# Refining a nanobody against BRISC and BRCA1-A complex member 2

The target is the vertebrate protein BRISC and BRCA1-A complex member 2.

Target sequence: LCVCVREQVQYITQGYQKRREYIAAFLSHFGESIAEYDAEGFTKISLLLEGLEFFFMVHIVELPLYFPRDQPTFTFQSVYQYGSTGQPFVQVQKSYPYSPRWDGNEMAKRARVYFEEFSPQFREAAVANGKP

Starting nanobody, numbered sequentially like the target: QVQLVESGGGLVQAGDSLRVSCAGSGFNFRFLAMGWFRQAPGKEREFVASIDWLGDTNYADSVRGRFTISRDNAESMMYLQMNSLKPEDTAVYYCAASSRVDLEDLIGTGELYWGQGTQVTVSS

Modelled complex:
């Protein structure tokens, strides 16, 4: 029990530092595209991005407890289409190019390329499956 | 549902070249990291080369400089050009894929999609 408690405290501390590094890197790399972020726990950040003639949001919500071992989830959100209950149309991406060995800057650079390359597919899905 | 099918294996002489291919299918193939592993008789499966979705490559020391990995996302293909082949390169070569880019760390974890393998035999 004592060993488990000590390891949990170290893990929480390391997790906070890694989350802060990640959020700081995204703030630096995405600048004015930042819509909001969690300044207390560094558990989430939201971006408003522009693709070719459309805008979309990406939410990186509740960075996982075992980050960076476990990769964050990207939730793409439409600003034009909605789901059946009136919520914005979203598409969740849990499986995207990722390495836990990357530092925050590398993660931000790789994420930017992914958002740019995936966004046309997201737009098509939103048009096909969402409601205006 | 990633599916991978290797082809192009065969029997060659030491010093020859051979190209093996991997045809992929499934959602978002272009976003997967791809790679080659090989297994010689009586040995553990080992990493050979990988290429991520941005084209960054990694090679095992034993093949660096002789083997070149490449991919063609438009055709959903990955290739391994094997030059200056040696008898110790004899193995079944397996195509592998993952969303994770660090494929060599994923062997045995269940996080890799695998092909069926293609035999490459290099005679003296």
């Amino acid at each position: 029990l004592c060993v488990c408690v000590r390891e949990q405290v170290q893990y929480i501390t390391q997790g906070y530092q890694k989350r802060r590094e990640y959020i700081a890197a995204f703030l630096s790399h995405f600048g004015e595209s930042i819509a909001e972020y969690d300044a207390e726990g560094f558990t989430k950040i939201s971006l408003l991005l522009e693709g070719l003639e459309f805008f979309f949001m990406v939410h990186i919500v509740e960075l996982p407890l075992y980050f960076p071992r476990d990769q964050p989830t990207f939730t793409f959100q439409s600003v034009y289409q909605y789901g059946s209950t009136g919520q914005p149309f979203v598409q969740v991406q849990k499986s995207y190019p990722y390495s836990p060995r990357w530092d925050g800057n590398e993660m931000a650079k790789r994420a930017r390329v992914y958002f740019e390359e995936f966004s046309p597919q997201f737009r098509e899905a939103a048009v096909a499956n969402g409601k205006p | 549902q990633v599916q991978l099918v290797e082809s192009g294996g065969g029997l060659v002489q030491a010093g020859d070249s051979l190209r093996v291919s991997c045809a992929g299918s499934g959602f978002n193939f272009r976003f997967l990291a791809m790679g080659w592993f090989r297994q010689a008789p009586g040995k553990e499966r080992e990493f050979v080369a990988s290429i991520d979705w941005l084209g960054d490559t990694n090679y095992a020391d034993s093949v660096r400089g002789r083997f070149t990995i490449s991919r063609d996302n438009a055709e959903s293909m990955m290739y391994l050009q094997m030059n200056s082949l040696k008898p110790e390169d004899t193995a079944v070569y397996y195509c592998a894929a993952s969303s994770r880019v660090d494929l060599e760390d994923l062997i045995g974890t269940g996080e890799l999609y695998w092909g069926q393998g293609t035999q490459v035999t290099v005679s003296s």

All structures and binding changes here are computed, not measured, and reflect how a structure prediction model rates each variant's interface.

## 1. W53D

This substitution replaces a large aromatic residue in CDR2 with a small acidic one. Trp53 has no contacts to assign, because the starting nanobody cannot be placed reliably on the target.

The variant is predicted to improve binding greatly and becomes the template. The nanobody now has a defined position, with Asp53 resting against target Pro97 and forming a salt bridge with Arg110 on a target helix. Pairing opposite charges probably supplies an anchor that tryptophan cannot.

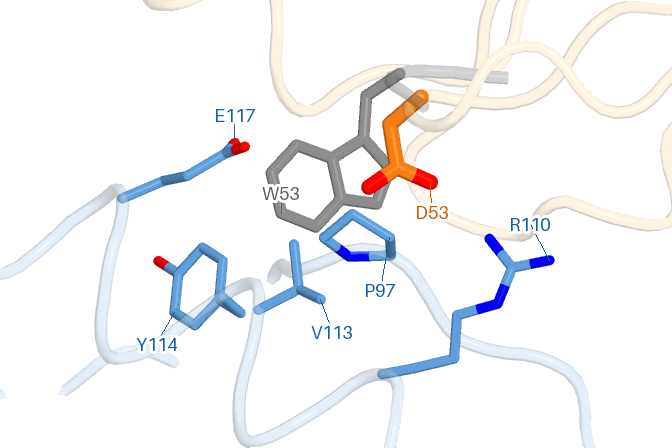
W53D is shown near target Pro97, Arg110 and Tyr114, with the old side chain in gray, the new one in orange and target residues in blue. These views use one predicted model apiece and draw its polar contacts as dashes; the discussion ignores those that don't recur across predictions.

## 2. D53W/V101A

Tryptophan returns in place of Asp53, the partner of target Arg110, and CDR3 Val101 is shortened. The valine touches target Pro97, Tyr98, Ser99 and Trp102, and makes a backbone-to-backbone hydrogen bond with Tyr98.

Together, the substitutions are predicted to impair binding severely, so the template stands. No reliable complex emerges. Losing both a salt bridge and nonpolar bulk is a plausible cause, though their shares cannot be separated.

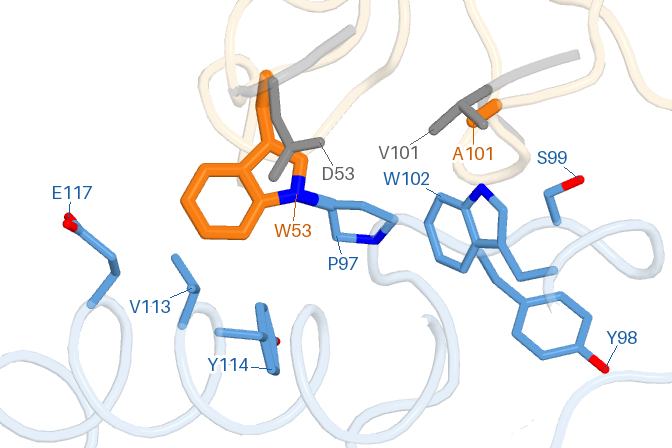
D53W/V101A is shown with target Pro97, Tyr98, Trp102 and Tyr114.

## 3. N28G/F31T

Both substitutions shrink CDR1 side chains. Asn28 hydrogen-bonds to target Gln121, while Phe31 lies against the target's helical Tyr114, Glu117 and Phe118.

Predicted binding is heavily impaired, and the pair is dropped. The nanobody's placement becomes uncertain. Glycine has no side chain to hydrogen-bond with, and threonine offers much less nonpolar surface than a phenyl ring, so either could loosen CDR1's hold.

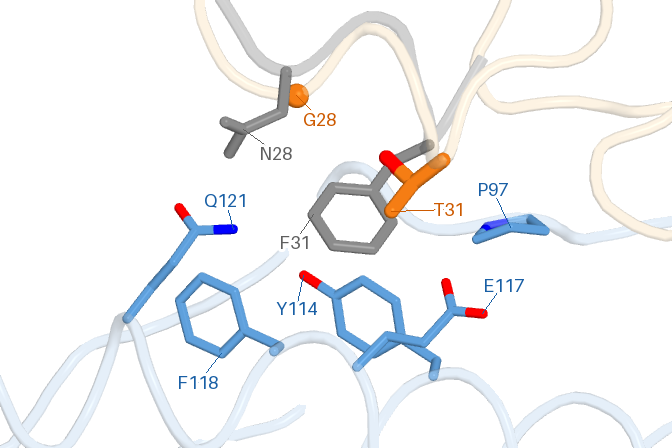
N28G/F31T is shown with target Tyr114, Glu117, Phe118 and Gln121.

## 4. A33S/D102Y

Ala33 in CDR1, which makes no consistent target contact, gains a hydroxyl. In CDR3, tyrosine replaces Asp102, which hydrogen-bonds to target Ser99 and touches target Arg101.

This combination is predicted to improve binding, and both substitutions enter the template. Ser33 also lacks contacts, but Tyr102 lies against target Ser99 and Arg101 and hydrogen-bonds to target Trp102. The gain comes even though binder Asp52 and Asp56 lose salt bridges to target Arg110, and binder Val101 loses its packing with target Tyr98. A broad ring may cover this target loop better than aspartate, although an indirect contribution from Ser33 remains possible.

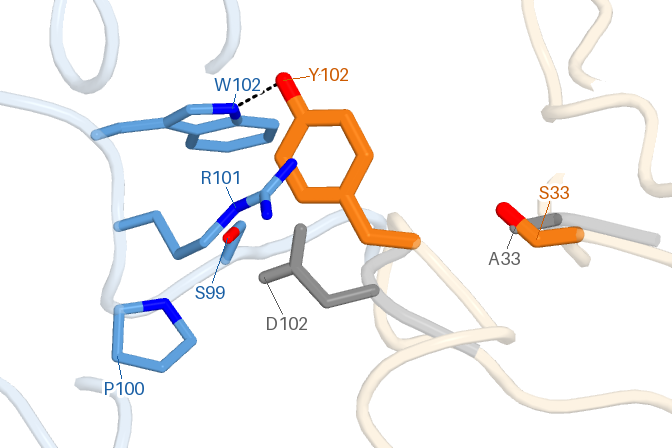
A33S/D102Y is shown with target Ser99, Pro100, Arg101 and Trp102.

## 5. G110P

The binder's Gly110, a CDR3 residue with no lasting target contact, becomes the much more rigid proline.

Predicted binding is essentially unchanged, and the template keeps glycine. Proline does not engage the target either, so this part of the loop seems to tolerate stiffening without benefiting from it.

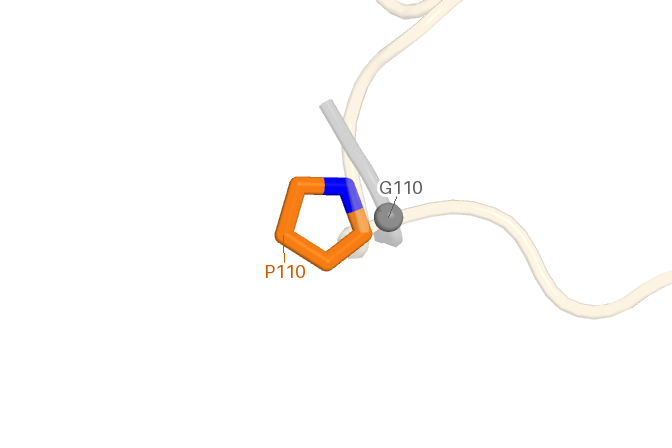
G110P is shown with no target residue close enough to draw.

## 6. D53W/V101P

Tryptophan again replaces Asp53, which meets target Pro97 and Arg110. Proline replaces Val101, which touches target Pro97 and Trp102 and bonds to the backbone of target Tyr98.

The pair is predicted to impair binding sharply and is set aside. The model finds no dependable arrangement of the two proteins. Tryptophan cannot form the salt bridge, and proline, which lacks an amide hydrogen and restricts the chain, may also disrupt the backbone pairing.

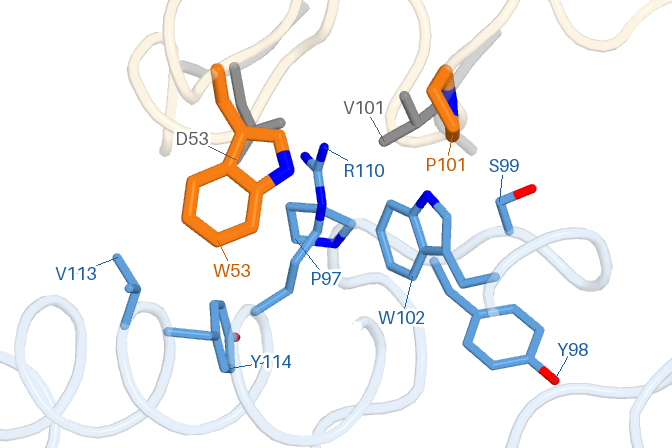
D53W/V101P is shown with target Pro97, Tyr98, Trp102 and Arg110.

## 7. Y102F

This substitution removes only the hydroxyl from binder Tyr102, which contacts target Ser99 and Arg101 and hydrogen-bonds to target Trp102.

The prediction stays about level, so tyrosine remains. Phe102 keeps both packing contacts but loses the hydrogen bond. Elsewhere, binder Arg30 gains a hydrogen bond to the backbone of target Glu117, and binder Asp52 regains its salt bridge with target Arg110. The ring appears to matter more than the hydroxyl, though these gains could mask a cost.

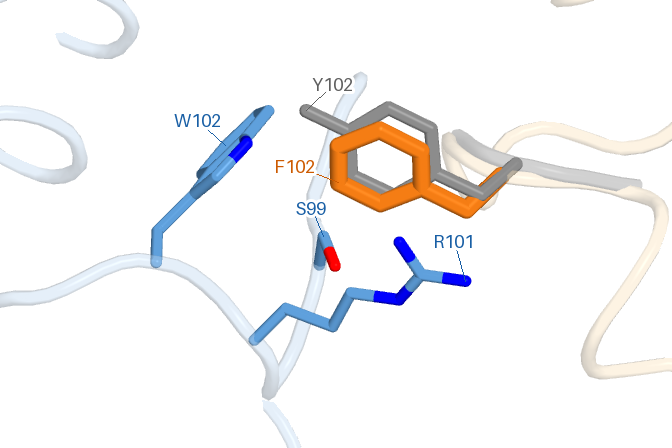
Y102F is shown with target Ser99, Arg101 and Trp102.

## 8. V101P/Y102D

Two CDR3 neighbors change, with position 102 reverting to aspartate. In the template, Val101 touches target Pro97 and Trp102 and bonds to target Tyr98, while Tyr102 covers target Ser99 and Arg101 and bonds to Trp102.

A large impairment of binding is predicted, and neither substitution is kept. The complex is no longer well defined. Earlier templates bind in the model with Asp102, so suspicion falls on proline disturbing the backbone, perhaps compounded by loss of the ring.

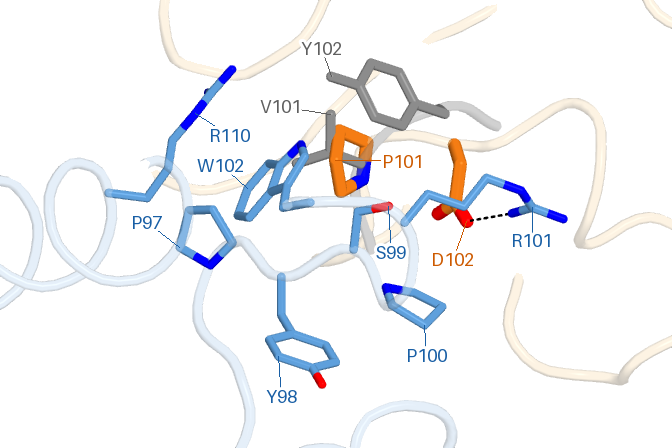
V101P/Y102D is shown with target Pro97, Tyr98, Ser99, Arg101 and Trp102.

## 9. F31I/V101A

Two hydrophobic binder residues become smaller. Phe31 spans target Pro97, Tyr114, Glu117 and Phe118, while Val101 sits against target Pro97 and Trp102.

The variant is predicted to impair binding, leaving the template in place. Ile31 reaches only Pro97 and Tyr114, and Ala101 retains just the backbone bond to target Tyr98. Binder Ser99 stops packing against target Ser95, and binder Tyr102 loses its bond to target Trp102. Salt bridges appear from binder Asp52 and Asp56 to target Arg110, and from binder Glu104 to target Arg101, but they apparently cannot make up for the poorer fit.

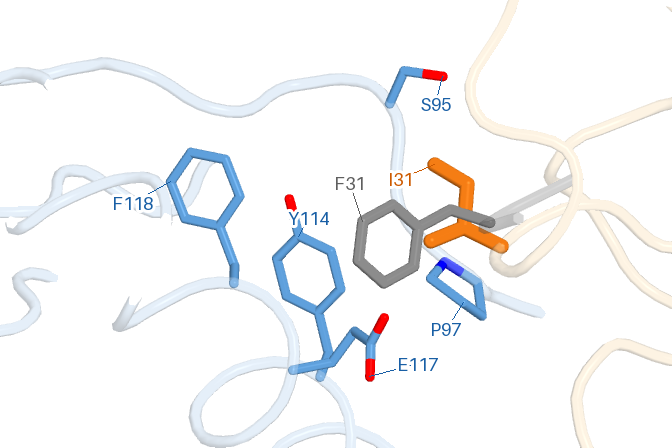
The F31I substitution is shown with target Pro97, Tyr114, Glu117 and Phe118.

## 10. D53Y/R100Q

Neutral residues replace two charged ones. Binder Asp53 pairs with target Arg110, while CDR3 Arg100 hydrogen-bonds to the backbone of target Arg69 and lies along target Tyr98.

Binding is again predicted to be impaired, and the variant is discarded. Tyr53 still touches target Pro97, showing that a ring can fit here, but offers Arg110 only a hydrogen bond. Gln100 merely grazes target Gln71, Tyr98 and Pro100. Binder Leu54 also loses contact with Arg110, and binder Ser99 loses its hydrogen bond to target Ser95. Both the missing charge pair and glutamine's shorter reach could contribute.

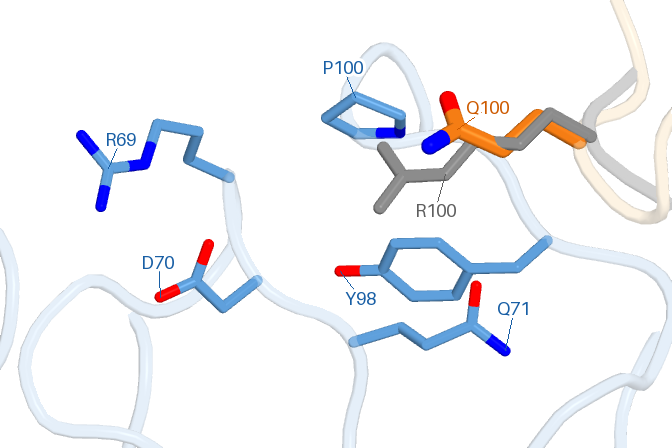
The R100Q substitution is shown with target Arg69, Gln71, Tyr98 and Pro100.

## 11. L54Y/R100H

Rings replace CDR2 Leu54, which leans on target Arg110, and CDR3 Arg100, which links the target's Arg69 backbone and Tyr98.

The model predicts strongly impaired binding, so the template is retained. Tyr54 still contacts Arg110, but His100 only brushes target Arg69, Gln71, Tyr98 and Pro100. The hydrogen bonds from binder Ser99 to target Ser95 and from binder Tyr102 to target Trp102 disappear. Like glutamine, histidine seems too short to do arginine's job, although Tyr54 may add to the loss.

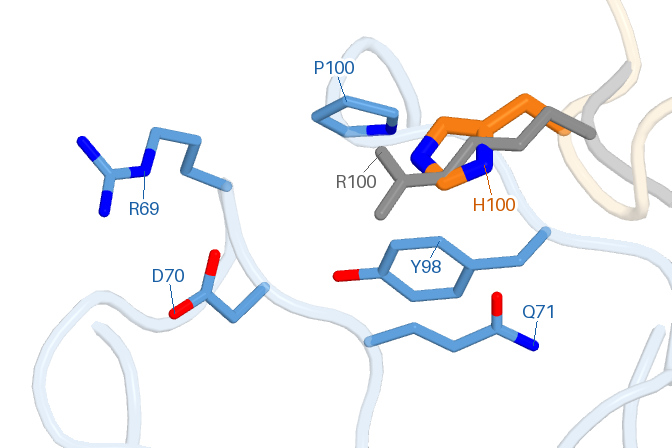
The R100H substitution is shown with target Arg69, Gln71, Tyr98 and Pro100.

## 12. D52E/S99T

Each side chain gains one carbon. CDR2 Asp52 makes only glancing contact with target Arg110. CDR3 Ser99 touches target Ser95 and Tyr96, hydrogen-bonds to Ser95, and pairs with the backbone of target Tyr98.

These substitutions are predicted to improve binding and form the new template. Glu52 has no persistent target contact. Thr99 keeps the packing and backbone bond but loses the hydrogen bond to Ser95, while binder Val101 regains packing against Tyr98. Threonine's branching may steady an extended backbone, but the contacts do not clearly explain the gain or assign it to either substitution.

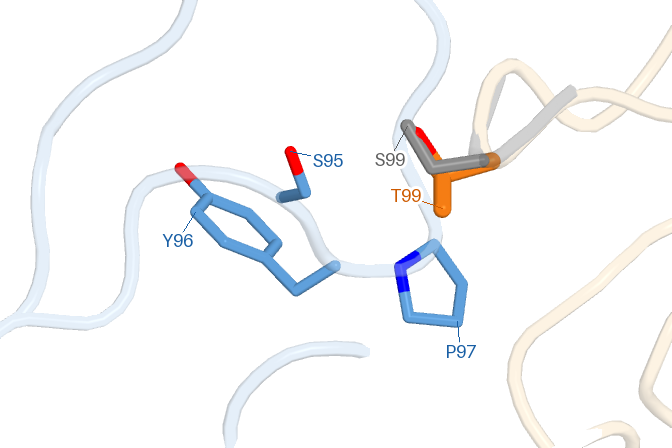
The S99T substitution is shown with target Ser95, Tyr96 and Pro97.

## 13. V101A

This time binder Val101 is shortened on its own. Its side chain nestles among target Pro97, Tyr98 and Trp102.

Removing two methyl groups is predicted to impair binding drastically, and valine stays. Ala101 preserves the backbone bond to Tyr98 but packs only against Trp102, and binder Tyr102 loses its hydrogen bond to that tryptophan. Valine probably both fills this nonpolar niche and positions its neighbor. The penalty exceeds that of F31I/V101A in the previous template, suggesting that its size depends on the surrounding residues.

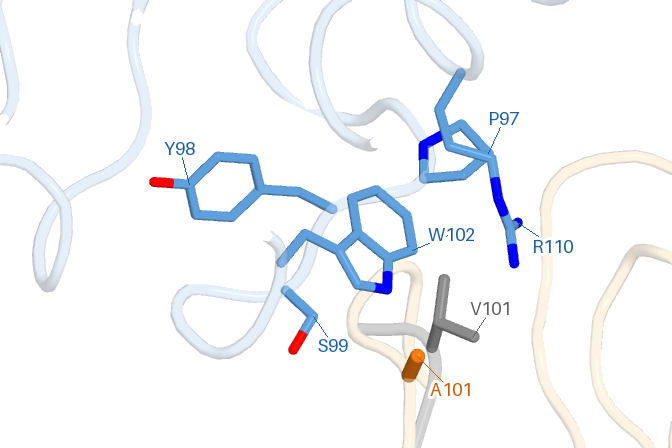
V101A is shown with target Pro97, Tyr98, Ser99 and Trp102.

## 14. T99I/Y102N

Isoleucine replaces binder Thr99, which contacts target Ser95 and Tyr96 and the Tyr98 backbone. Asparagine replaces binder Tyr102, which lies across target Ser99, Arg101 and Trp102.

Predicted binding is profoundly impaired, and the template is unchanged. The nanobody no longer docks convincingly. Isoleucine may crowd a site that accepts serine and threonine, while asparagine lacks the ring's broad surface, and either could be responsible.

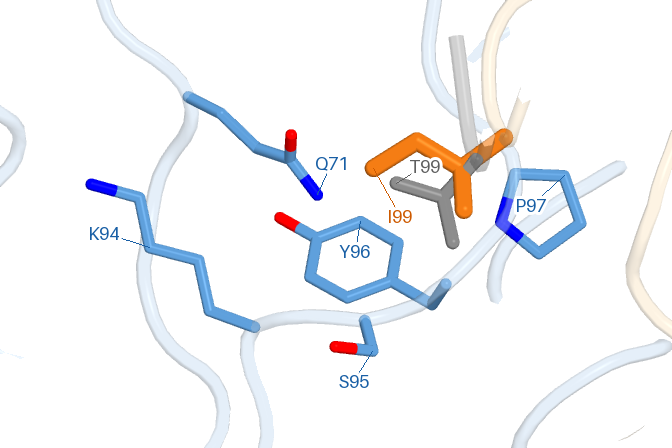
The T99I substitution is shown with target Gln71, Ser95, Tyr96 and Pro97.

## 15. D53R/L54R

Arginines replace binder Asp53 and Leu54, which meet target Arg110 through a salt bridge and packing, respectively.

This pair is predicted to impair binding severely and is not carried forward. No trustworthy binding position remains. The likely reason is that two positive charges now face a positive target residue, turning attraction into repulsion.

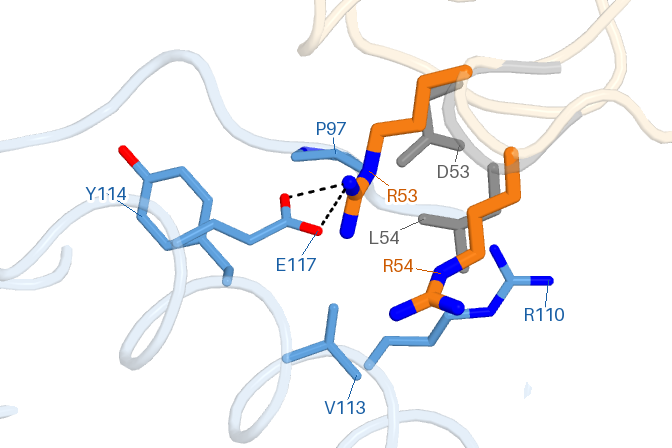
D53R/L54R is shown with target Pro97, Arg110, Val113 and Tyr114.

## The resulting design

Variant 12 is the best overall, carrying A33S/D52E/W53D/S99T/D102Y relative to the start. It has a confidently modelled interface and is predicted to bind far better than the starting nanobody.

Final sequence: QVQLVESGGGLVQAGDSLRVSCAGSGFNFRFLSMGWFRQAPGKEREFVASIEDLGDTNYADSVRGRFTISRDNAESMMYLQMNSLKPEDTAVYYCAASTRVYLEDLIGTGELYWGQGTQVTVSS

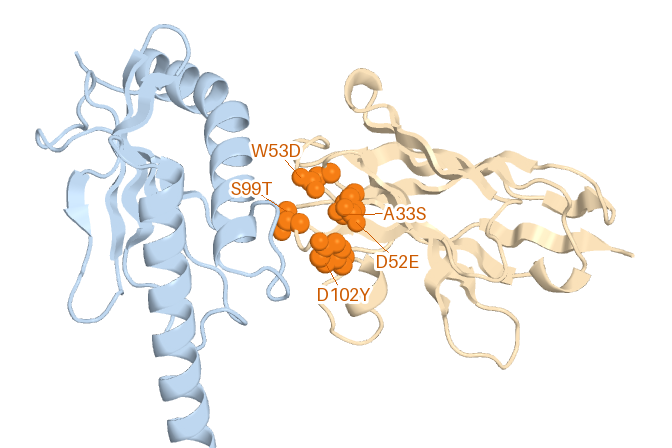
The final complex is shown with the target in pale blue, the binder in pale orange and side chains that differ from the start as orange spheres.

## What this target wants from a binder

The predictions favor a CDR3 that follows the target loop from Ser95 to Trp102, with binder positions 99 and 101 hydrogen-bonding to the Tyr98 backbone. The preferred binder residues are a small threonine or serine at 99, valine for nonpolar packing at 101, and tyrosine or phenylalanine at 102. The long Arg100 reaches target Arg69 and Gln71, while binder Asp105 forms a salt bridge with target Arg101.

On the target's helical surface, the predictions favor binder Asp53 paired with Arg110, with binder Leu54 alongside. The binder's Phe31 ring bridges target Pro97, Tyr114, Glu117 and Phe118, and binder Arg30 pairs with Glu117.

The predictions argue against tryptophan at binder position 53 and alanine at 101. On evidence from paired substitutions only, they also discourage positive charges at 53 and 54, smaller residues at 31 or 100, isoleucine at 99, proline at 101, and loss of the ring at 102. Extra salt bridges appear to be a poor trade for close packing.